Minibinder designs against a Chitinophaga DUF4265 domain-containing protein

The target is a DUF4265 domain-containing protein from Chitinophaga.

Target sequence: MTNRPVNIVFRFQSSVLGEETIETLAAEAISGMEGRYKITSIPLYMPGVACGDVVRAEHDAEENNFYCREIIEPSGHSTVQVMLMHTTKNEETISGVFREMGCGMASAGIGYFVLDVPADLDYAPVKLKLEQLSRNGVLDYAEALLSDNHRPRYFVL

Starting binder: SNFQELIQIIAEIIMYFQQKGIDSEDAEEIIEKFMEIIRRELKKYNTGDDDEKRVERLLEQLLDFLQ

Predicted structure:
Amino acid sequence: MTNRPVNIVFRFQSSVLGEETIETLAAEAISGMEGRYKITSIPLYMPGVACGDVVRAEHDAEENNFYCREIIEPSGHSTVQVMLMHTTKNEETISGVFREMGCGMASAGIGYFVLDVPADLDYAPVKLKLEQLSRNGVLDYAEALLSDNHRPRYFVL
Amino acid sequence: SNFQELIQIIAEIIMYFQQKGIDSEDAEEIIEKFMEIIRRELKKYNTGDDDEKRVERLLEQLLDFLQ
């Protein structure tokens, strides 16, 4: 049997907007594990979740939606939000640098995109490039989710 | 670290406009309200007018995209 992709609704509170909001992420059911799903898309807005994470979700028959209830197992991927200083004309060129390093990417347009850093990718070169471009005023970035294997070792010592 | 919270704020503003489909007549008022929030957050950082101008430019481009 092939597992069909599903969409899972993630609810979170936006303190900026003063209201609850959602982001819907694509996922696949995990064979033999009822109610558990592996995220297959890159989160654009919700912090604290990454592509490949395993979540517990419940189907609501009245709304015909799956709703995330819990993040069960982190994938080890990291999620990095990127905001370009000067607009969409450079987005493909700059995101292409990170894709060549091995990152996934999802764009919202207007110079905002999100990098997916695979668990087995060395984040240090990616971070150095982000820092270089940030210091030069090309972009700003935020580590919306930094997995343990992508964290600098100073926090351990 | 200081600027990371501002990026999330801007991301949530982008999400709001893309989800709500706000037309151009309402967008200027809403942008003005968001700029007040952003200016308050910018005072928490040791930043100058360059950051504010950068955010204003991004929000103006979002308005153009929504047309």

All structures and binding effects here are computed, not measured.

With K20I/R57M, the modelled complex seems just as tightly bound, and the starting binder remains the best design so far. The binder's Lys20 only grazes target Glu19, and isoleucine finds no stable partner. In the third helix, Arg57 brushes target Met85 and His86, and methionine just His86. Both positions probably contribute little.

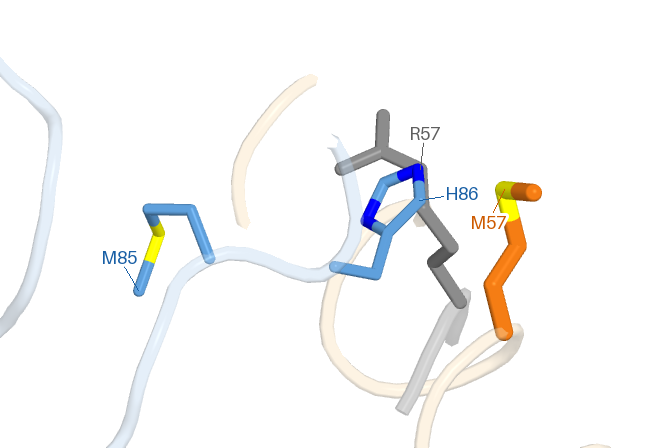
R57M near target Met85 and His86, with the old side chain in gray, the new one in orange and target residues in blue. In every panel, a dashed line is a polar contact in that particular model; only those that persist from model to model count as bonds in the text.

The A11D variant of the binder is predicted to lose much of its affinity and is dropped. Ala11, in the first helix, rests against target Tyr112. Aspartate yields no reliable pose, so its contacts are unknown, but a larger, charged group is plausibly hard to bury against that ring.

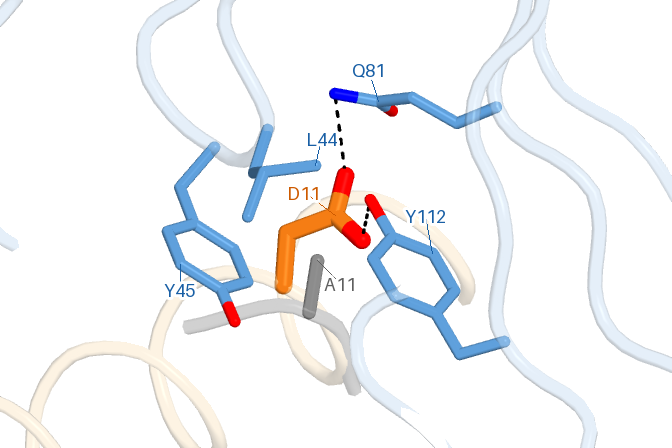
A11D with target Leu44, Tyr45, Gln81 and Tyr112.

Swapped into the starting binder, A11G does not alter predicted binding and is not kept. Without the methyl group, the position only skims target Tyr45 and Tyr112, and the binder's Gln8 loses its hydrogen bonds. Set beside aspartate, this suggests that staying small and uncharged matters more here than the packing itself.

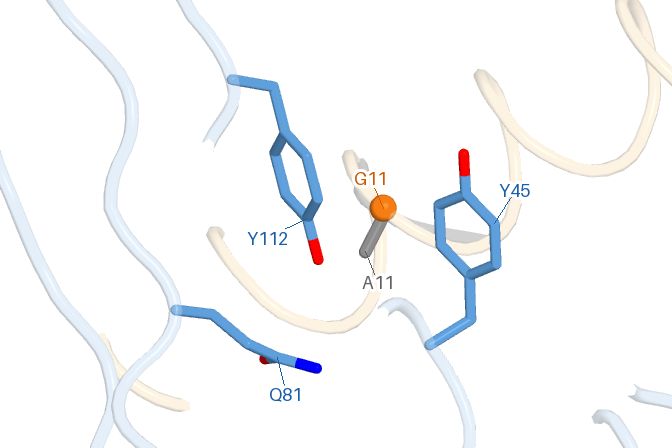
A11G with target Tyr45, Gln81 and Tyr112.

Variant Q18L is predicted to preserve affinity and is set aside. The binder's Gln18 hydrogen-bonds to target Tyr45 and the backbone of Ala108. Leucine can make neither bond and barely reaches Ala108. The neighbouring binder residue Gln19 picks up a bond to Tyr45, which may compensate.

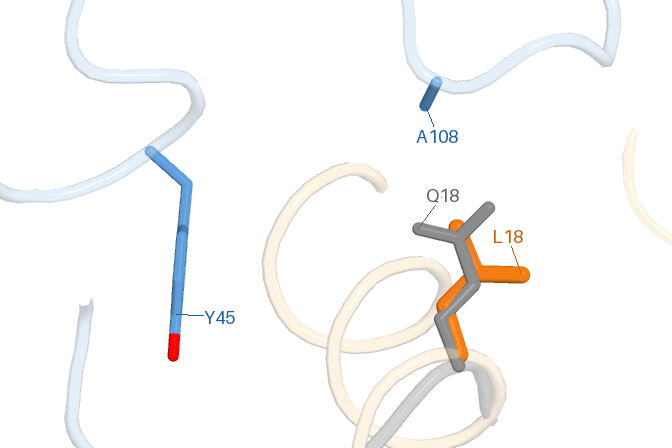
Q18L with target Tyr45 and Ala108.

Under F3S/I37F, the modelled interface becomes neither stronger nor weaker, so the starting binder stays. Phe3, in the binder's N-terminal loop, lies against target Asp140, which serine hardly touches. In the second helix, phenylalanine at 37 presses on target Val16 more fully than isoleucine does. The loss and gain may cancel, or both may be minor.

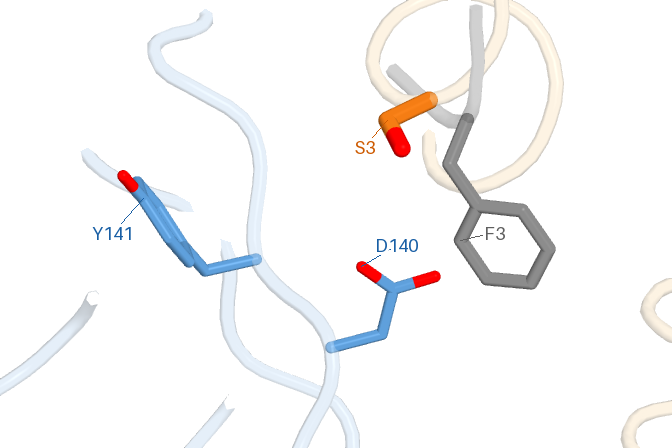
F3S with target Asp140 and Tyr141.

With Q8E/Y16N, the predicted complex seems far more loosely bound, and the pair is discarded. The binder's Gln8 lies against target Pro47 and hydrogen-bonds to Gln81 and the Tyr45 backbone, while glutamate makes only glancing contact with Gln81 and Ala142. Asparagine at 16 still meets target Leu17, but offers less nonpolar surface than tyrosine. Binder Phe34 also leaves Leu17, and Arg54 loses its salt bridge to target Asp140. Either replacement could be responsible.

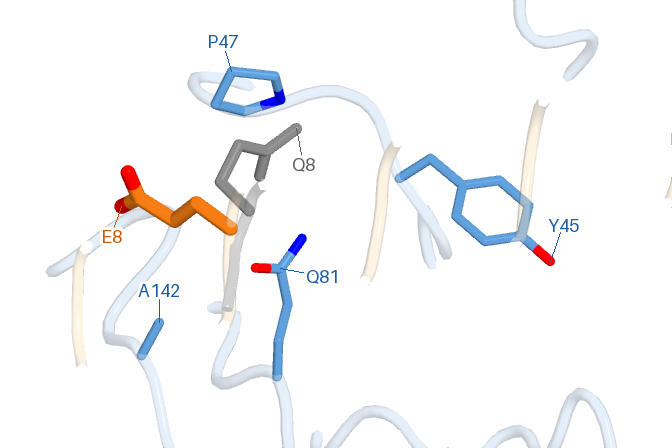
Q8E with target Tyr45, Pro47, Gln81 and Ala142.

The Q8R variant keeps its predicted affinity and is not carried forward. Arginine gives up the glutamine's contacts and bonds to the backbone of target Glu143 instead. The original hydrogen bonds therefore look replaceable, and their loss alone is unlikely to explain Q8E/Y16N.

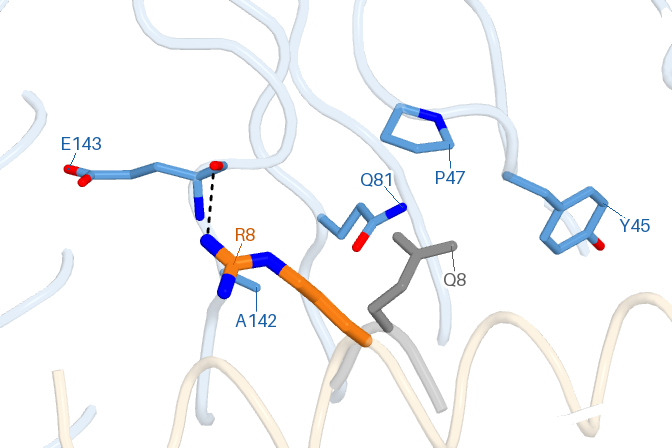
Q8R with target Tyr45, Pro47, Gln81, Ala142 and Glu143.

Introduced into the starting binder, Q19R leaves computed binding about the same and is not adopted. Arginine retains the glutamine's hydrogen bond to the backbone of target Ile22 and adds one to Thr21. Lost packing by binder Ile10 and Phe34 may offset the addition.

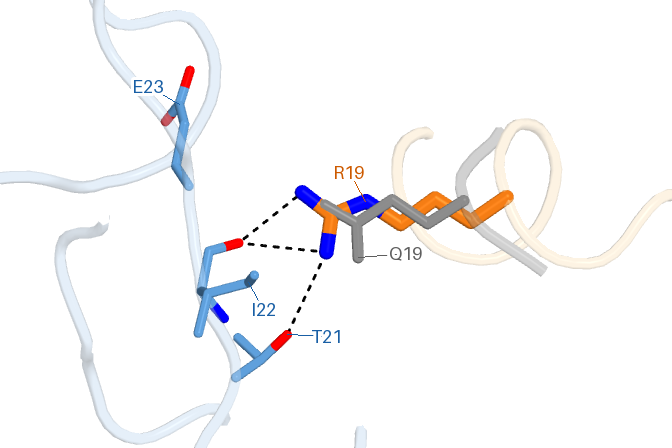
Q19R with target Thr21, Ile22 and Glu23.

Variant Q4E is modelled as affinity-preserving, and the starting binder stands. Near the beginning of the first helix, glutamate sits against target Ala142 as glutamine does. Its negative charge comes close to target Glu143 without evident penalty, perhaps because water screens the pair.

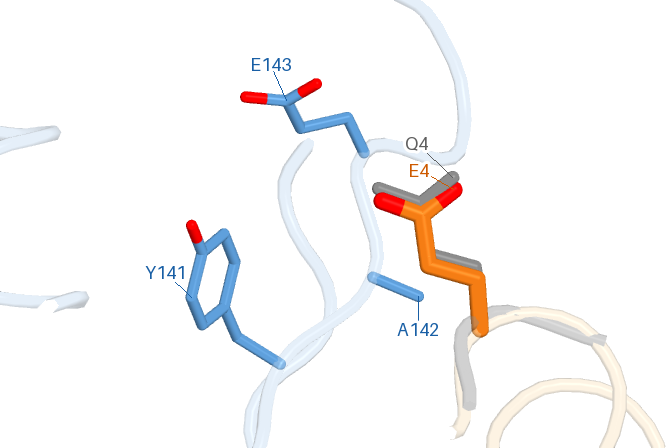
Q4E with target Tyr141, Ala142 and Glu143.

Under I10V, the interface is expected to be about as strong as before, and the replacement is left out. The binder's Ile10 reaches target Met83, whereas the shorter valine has no lasting contact with the target. That contact seems dispensable, possibly because binder Ile7 and Leu58 also cover Met83.

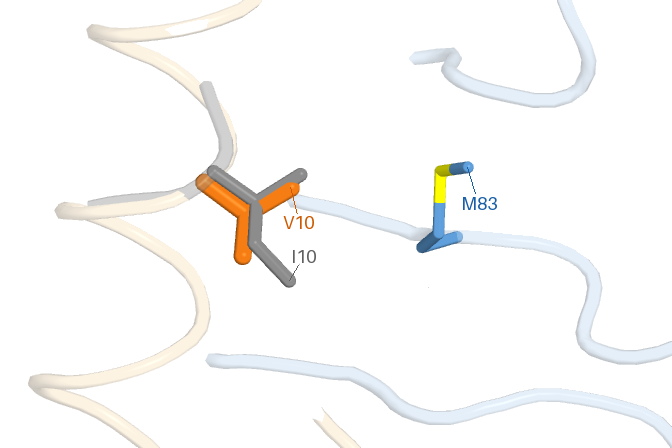
I10V with target Met83.

With I7Q/M15F, the computed complex seems much more loosely bound, and neither replacement is kept. The binder's Ile7 lies across target Gln81, Met83, Asp140 and Ala142, and Met15 fits against Phe12, Thr21 and Tyr45. The variant has no trustworthy pose. Glutamine may be too polar for the first site, or a rigid ring too bulky for the second, and the two effects cannot be separated.

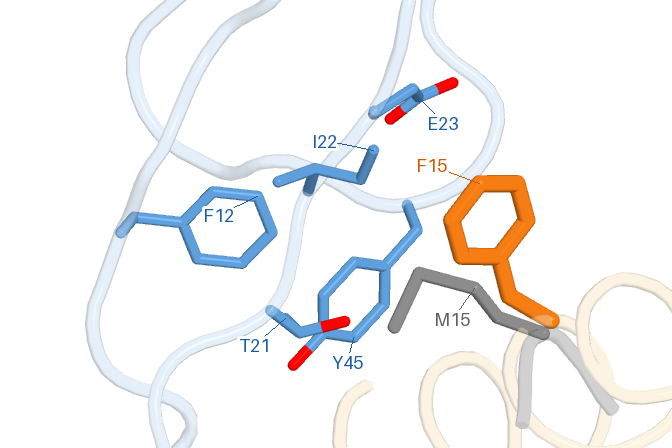
M15F with target Phe12, Thr21, Ile22, Glu23 and Tyr45.

The R54H variant holds its predicted affinity and does not displace the starting binder. Arg54, in the third helix, leans on target Met85 and forms a salt bridge with Asp140. Histidine keeps only a hydrogen bond to Asp140, so a polar partner for this carboxylate may suffice without a full positive charge.

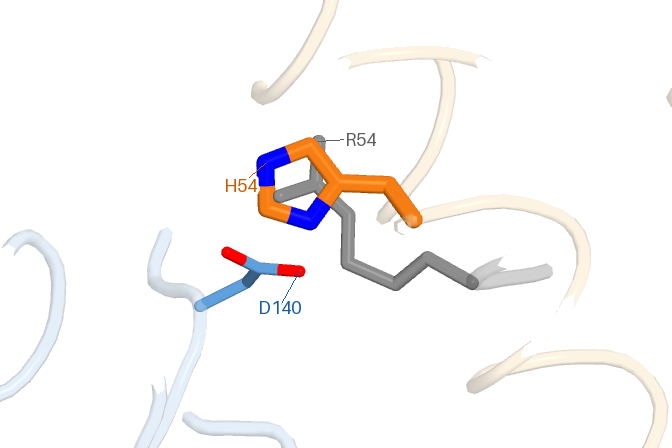
R54H with target Asp140, the old binder laid onto the new pose.

Placed in the starting binder, I14M/I37L impairs predicted binding and is dropped. The binder's Ile14 nestles among target Tyr45, Ile110 and Tyr112, and methionine keeps the latter two but loses Tyr45. Leucine at 37 grazes target Val16 much as isoleucine does. A poorer fit at 14 is a plausible cause, though neither replacement is tested alone.

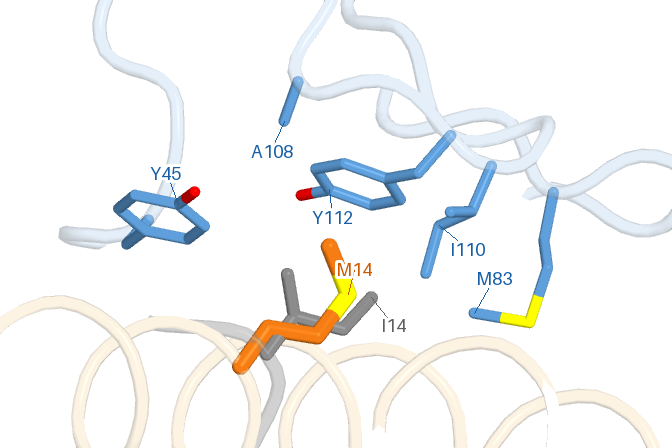
I14M with target Tyr45, Met83, Ala108, Ile110 and Tyr112.

Variant I9M is predicted to enhance affinity and becomes the best design so far. Both side chains pack against Val16, in a target loop, so the direct contact does not explain the gain. Flexible methionine may let the first helix settle differently: binder Ile13 now also meets Val16, and Glu12 meets target Phe12. In the third helix, Gln61 gains a bond to the backbone of target Leu84, while Arg54 and Leu62 lose some packing.

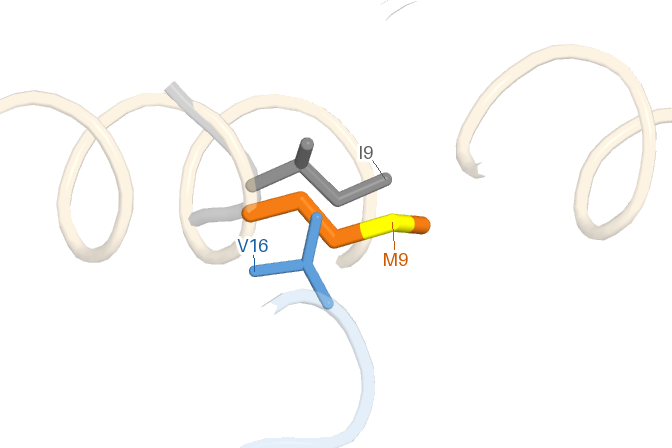
I9M with target Val16.

Under Q18M, the modelled interface is neither stronger nor weaker than in the I9M design, which stays the best so far. Methionine trades the glutamine's hydrogen bonds to target Tyr45 and Ala108 for nonpolar contact with Ile110. As with leucine, those bonds appear optional.

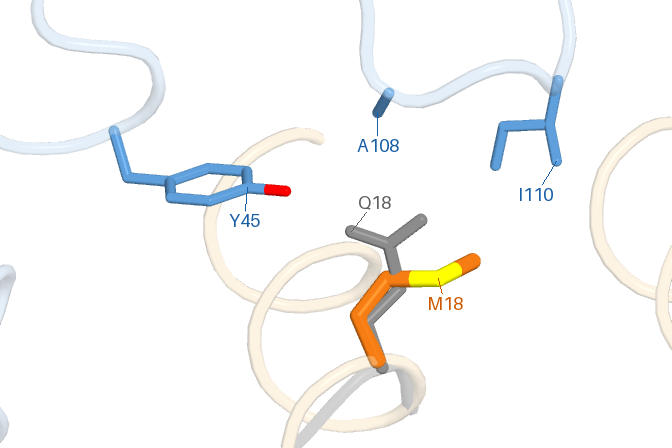
Q18M with target Tyr45, Ala108 and Ile110.

With F65E added to the I9M design, the predicted complex seems just as tightly bound, and the replacement is not retained. Phe65, near the binder's C-terminus, rests on target Ile110. Glutamate keeps that contact and also reaches Thr88, presumably leaving its charge exposed to water.

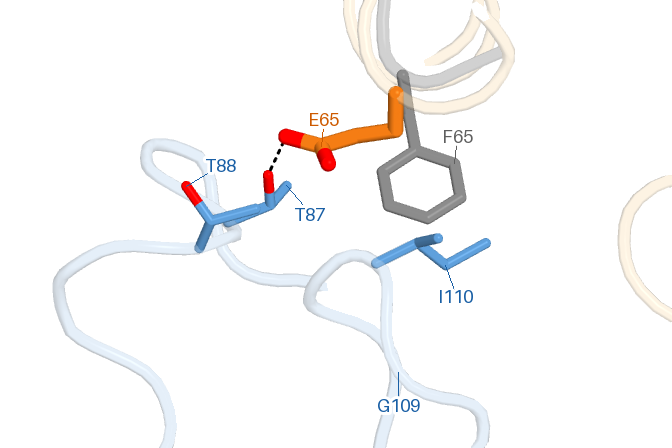
F65E with target Thr87, Thr88, Gly109 and Ile110.

The Q8F/M9I variant loses predicted affinity relative to the I9M design and is discarded. Phenylalanine exchanges the glutamine's hydrogen bonds for packing on target Gln81, Ala142 and Ala144. Isoleucine at 9 still touches target Val16, but the contacts of binder Ile13 with Val16 and of Glu12 with target Phe12 disappear. Undoing I9M could account for the decline, so the effect of phenylalanine is unclear.

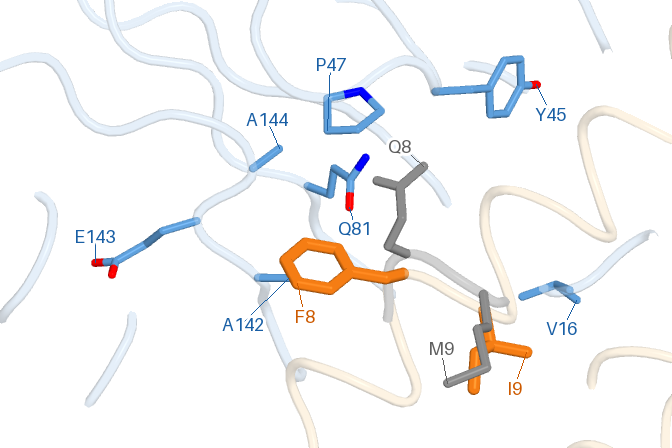
Q8F/M9I with target Val16, Tyr45, Pro47, Gln81, Ala142, Glu143 and Ala144.

Swapped into the I9M design, I7V/R54K greatly boosts predicted binding and is carried forward. In that design, binder Ile7 meets only target Gln81 and Ala142, whereas the smaller valine also reaches Met83, Asp140 and Tyr141. Lysine keeps the salt bridge to Asp140 and regains contact with Met85. Binder Asn2 now hydrogen-bonds to target Ser134 and the Tyr141 backbone, while Gln8 loses its bonds and Phe3 its packing on Asp140. Shorter side chains may let this end of the binder sit closer, but neither replacement can be credited alone.

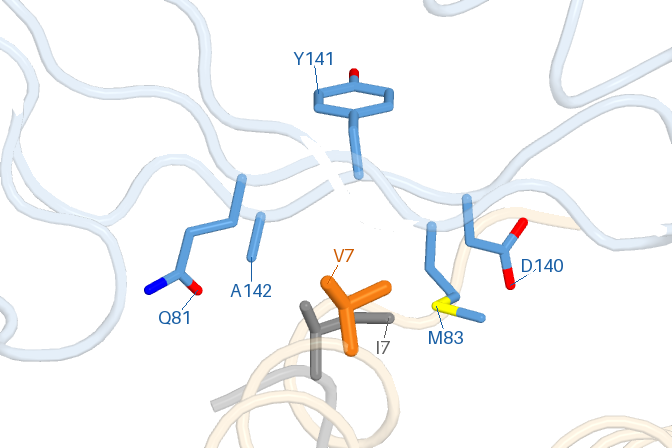
I7V with target Gln81, Met83, Asp140, Tyr141 and Ala142.

The best design overall is I7V/I9M/R54K, with a confidently modelled interface and far better predicted binding than the starting binder.

Final binder: SNFQELVQMIAEIIMYFQQKGIDSEDAEEIIEKFMEIIRRELKKYNTGDDDEKKVERLLEQLLDFLQ

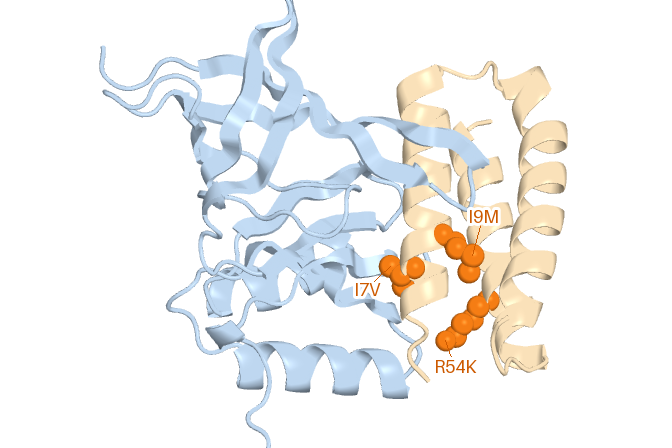
The final complex, with the target in pale blue, the binder in pale orange and side chains that differ from the start as orange spheres.

The predictions favor a binder whose first helix lays closely fitting nonpolar side chains on the target's strands. Position 7 suits a compact branched residue over target Met83 and Ala142, and position 11 a very small one against Tyr112. Ile14 and Met15 pack against target Tyr45 and its neighbours and are best left in place. Methionine is preferred to isoleucine at 9, where it joins binder Ile13, Tyr16 and Phe34 in covering the target's Val16 and Leu17 loop. From the third helix, position 54 suits a positive or hydrogen-bonding partner for target Asp140, with lysine at 54 and valine at 7 the best combination tried.

Binder positions 4, 10, 18, 19, 20, 57 and 65 tolerate the replacements tried, and an extra hydrogen bond does not by itself promise tighter predicted binding. The clearest thing to avoid is aspartate at 11. The predictions also disfavor Q8E/Y16N, I7Q/M15F, I14M/I37L and Q8F/M9I, though in each case the evidence applies to the pair.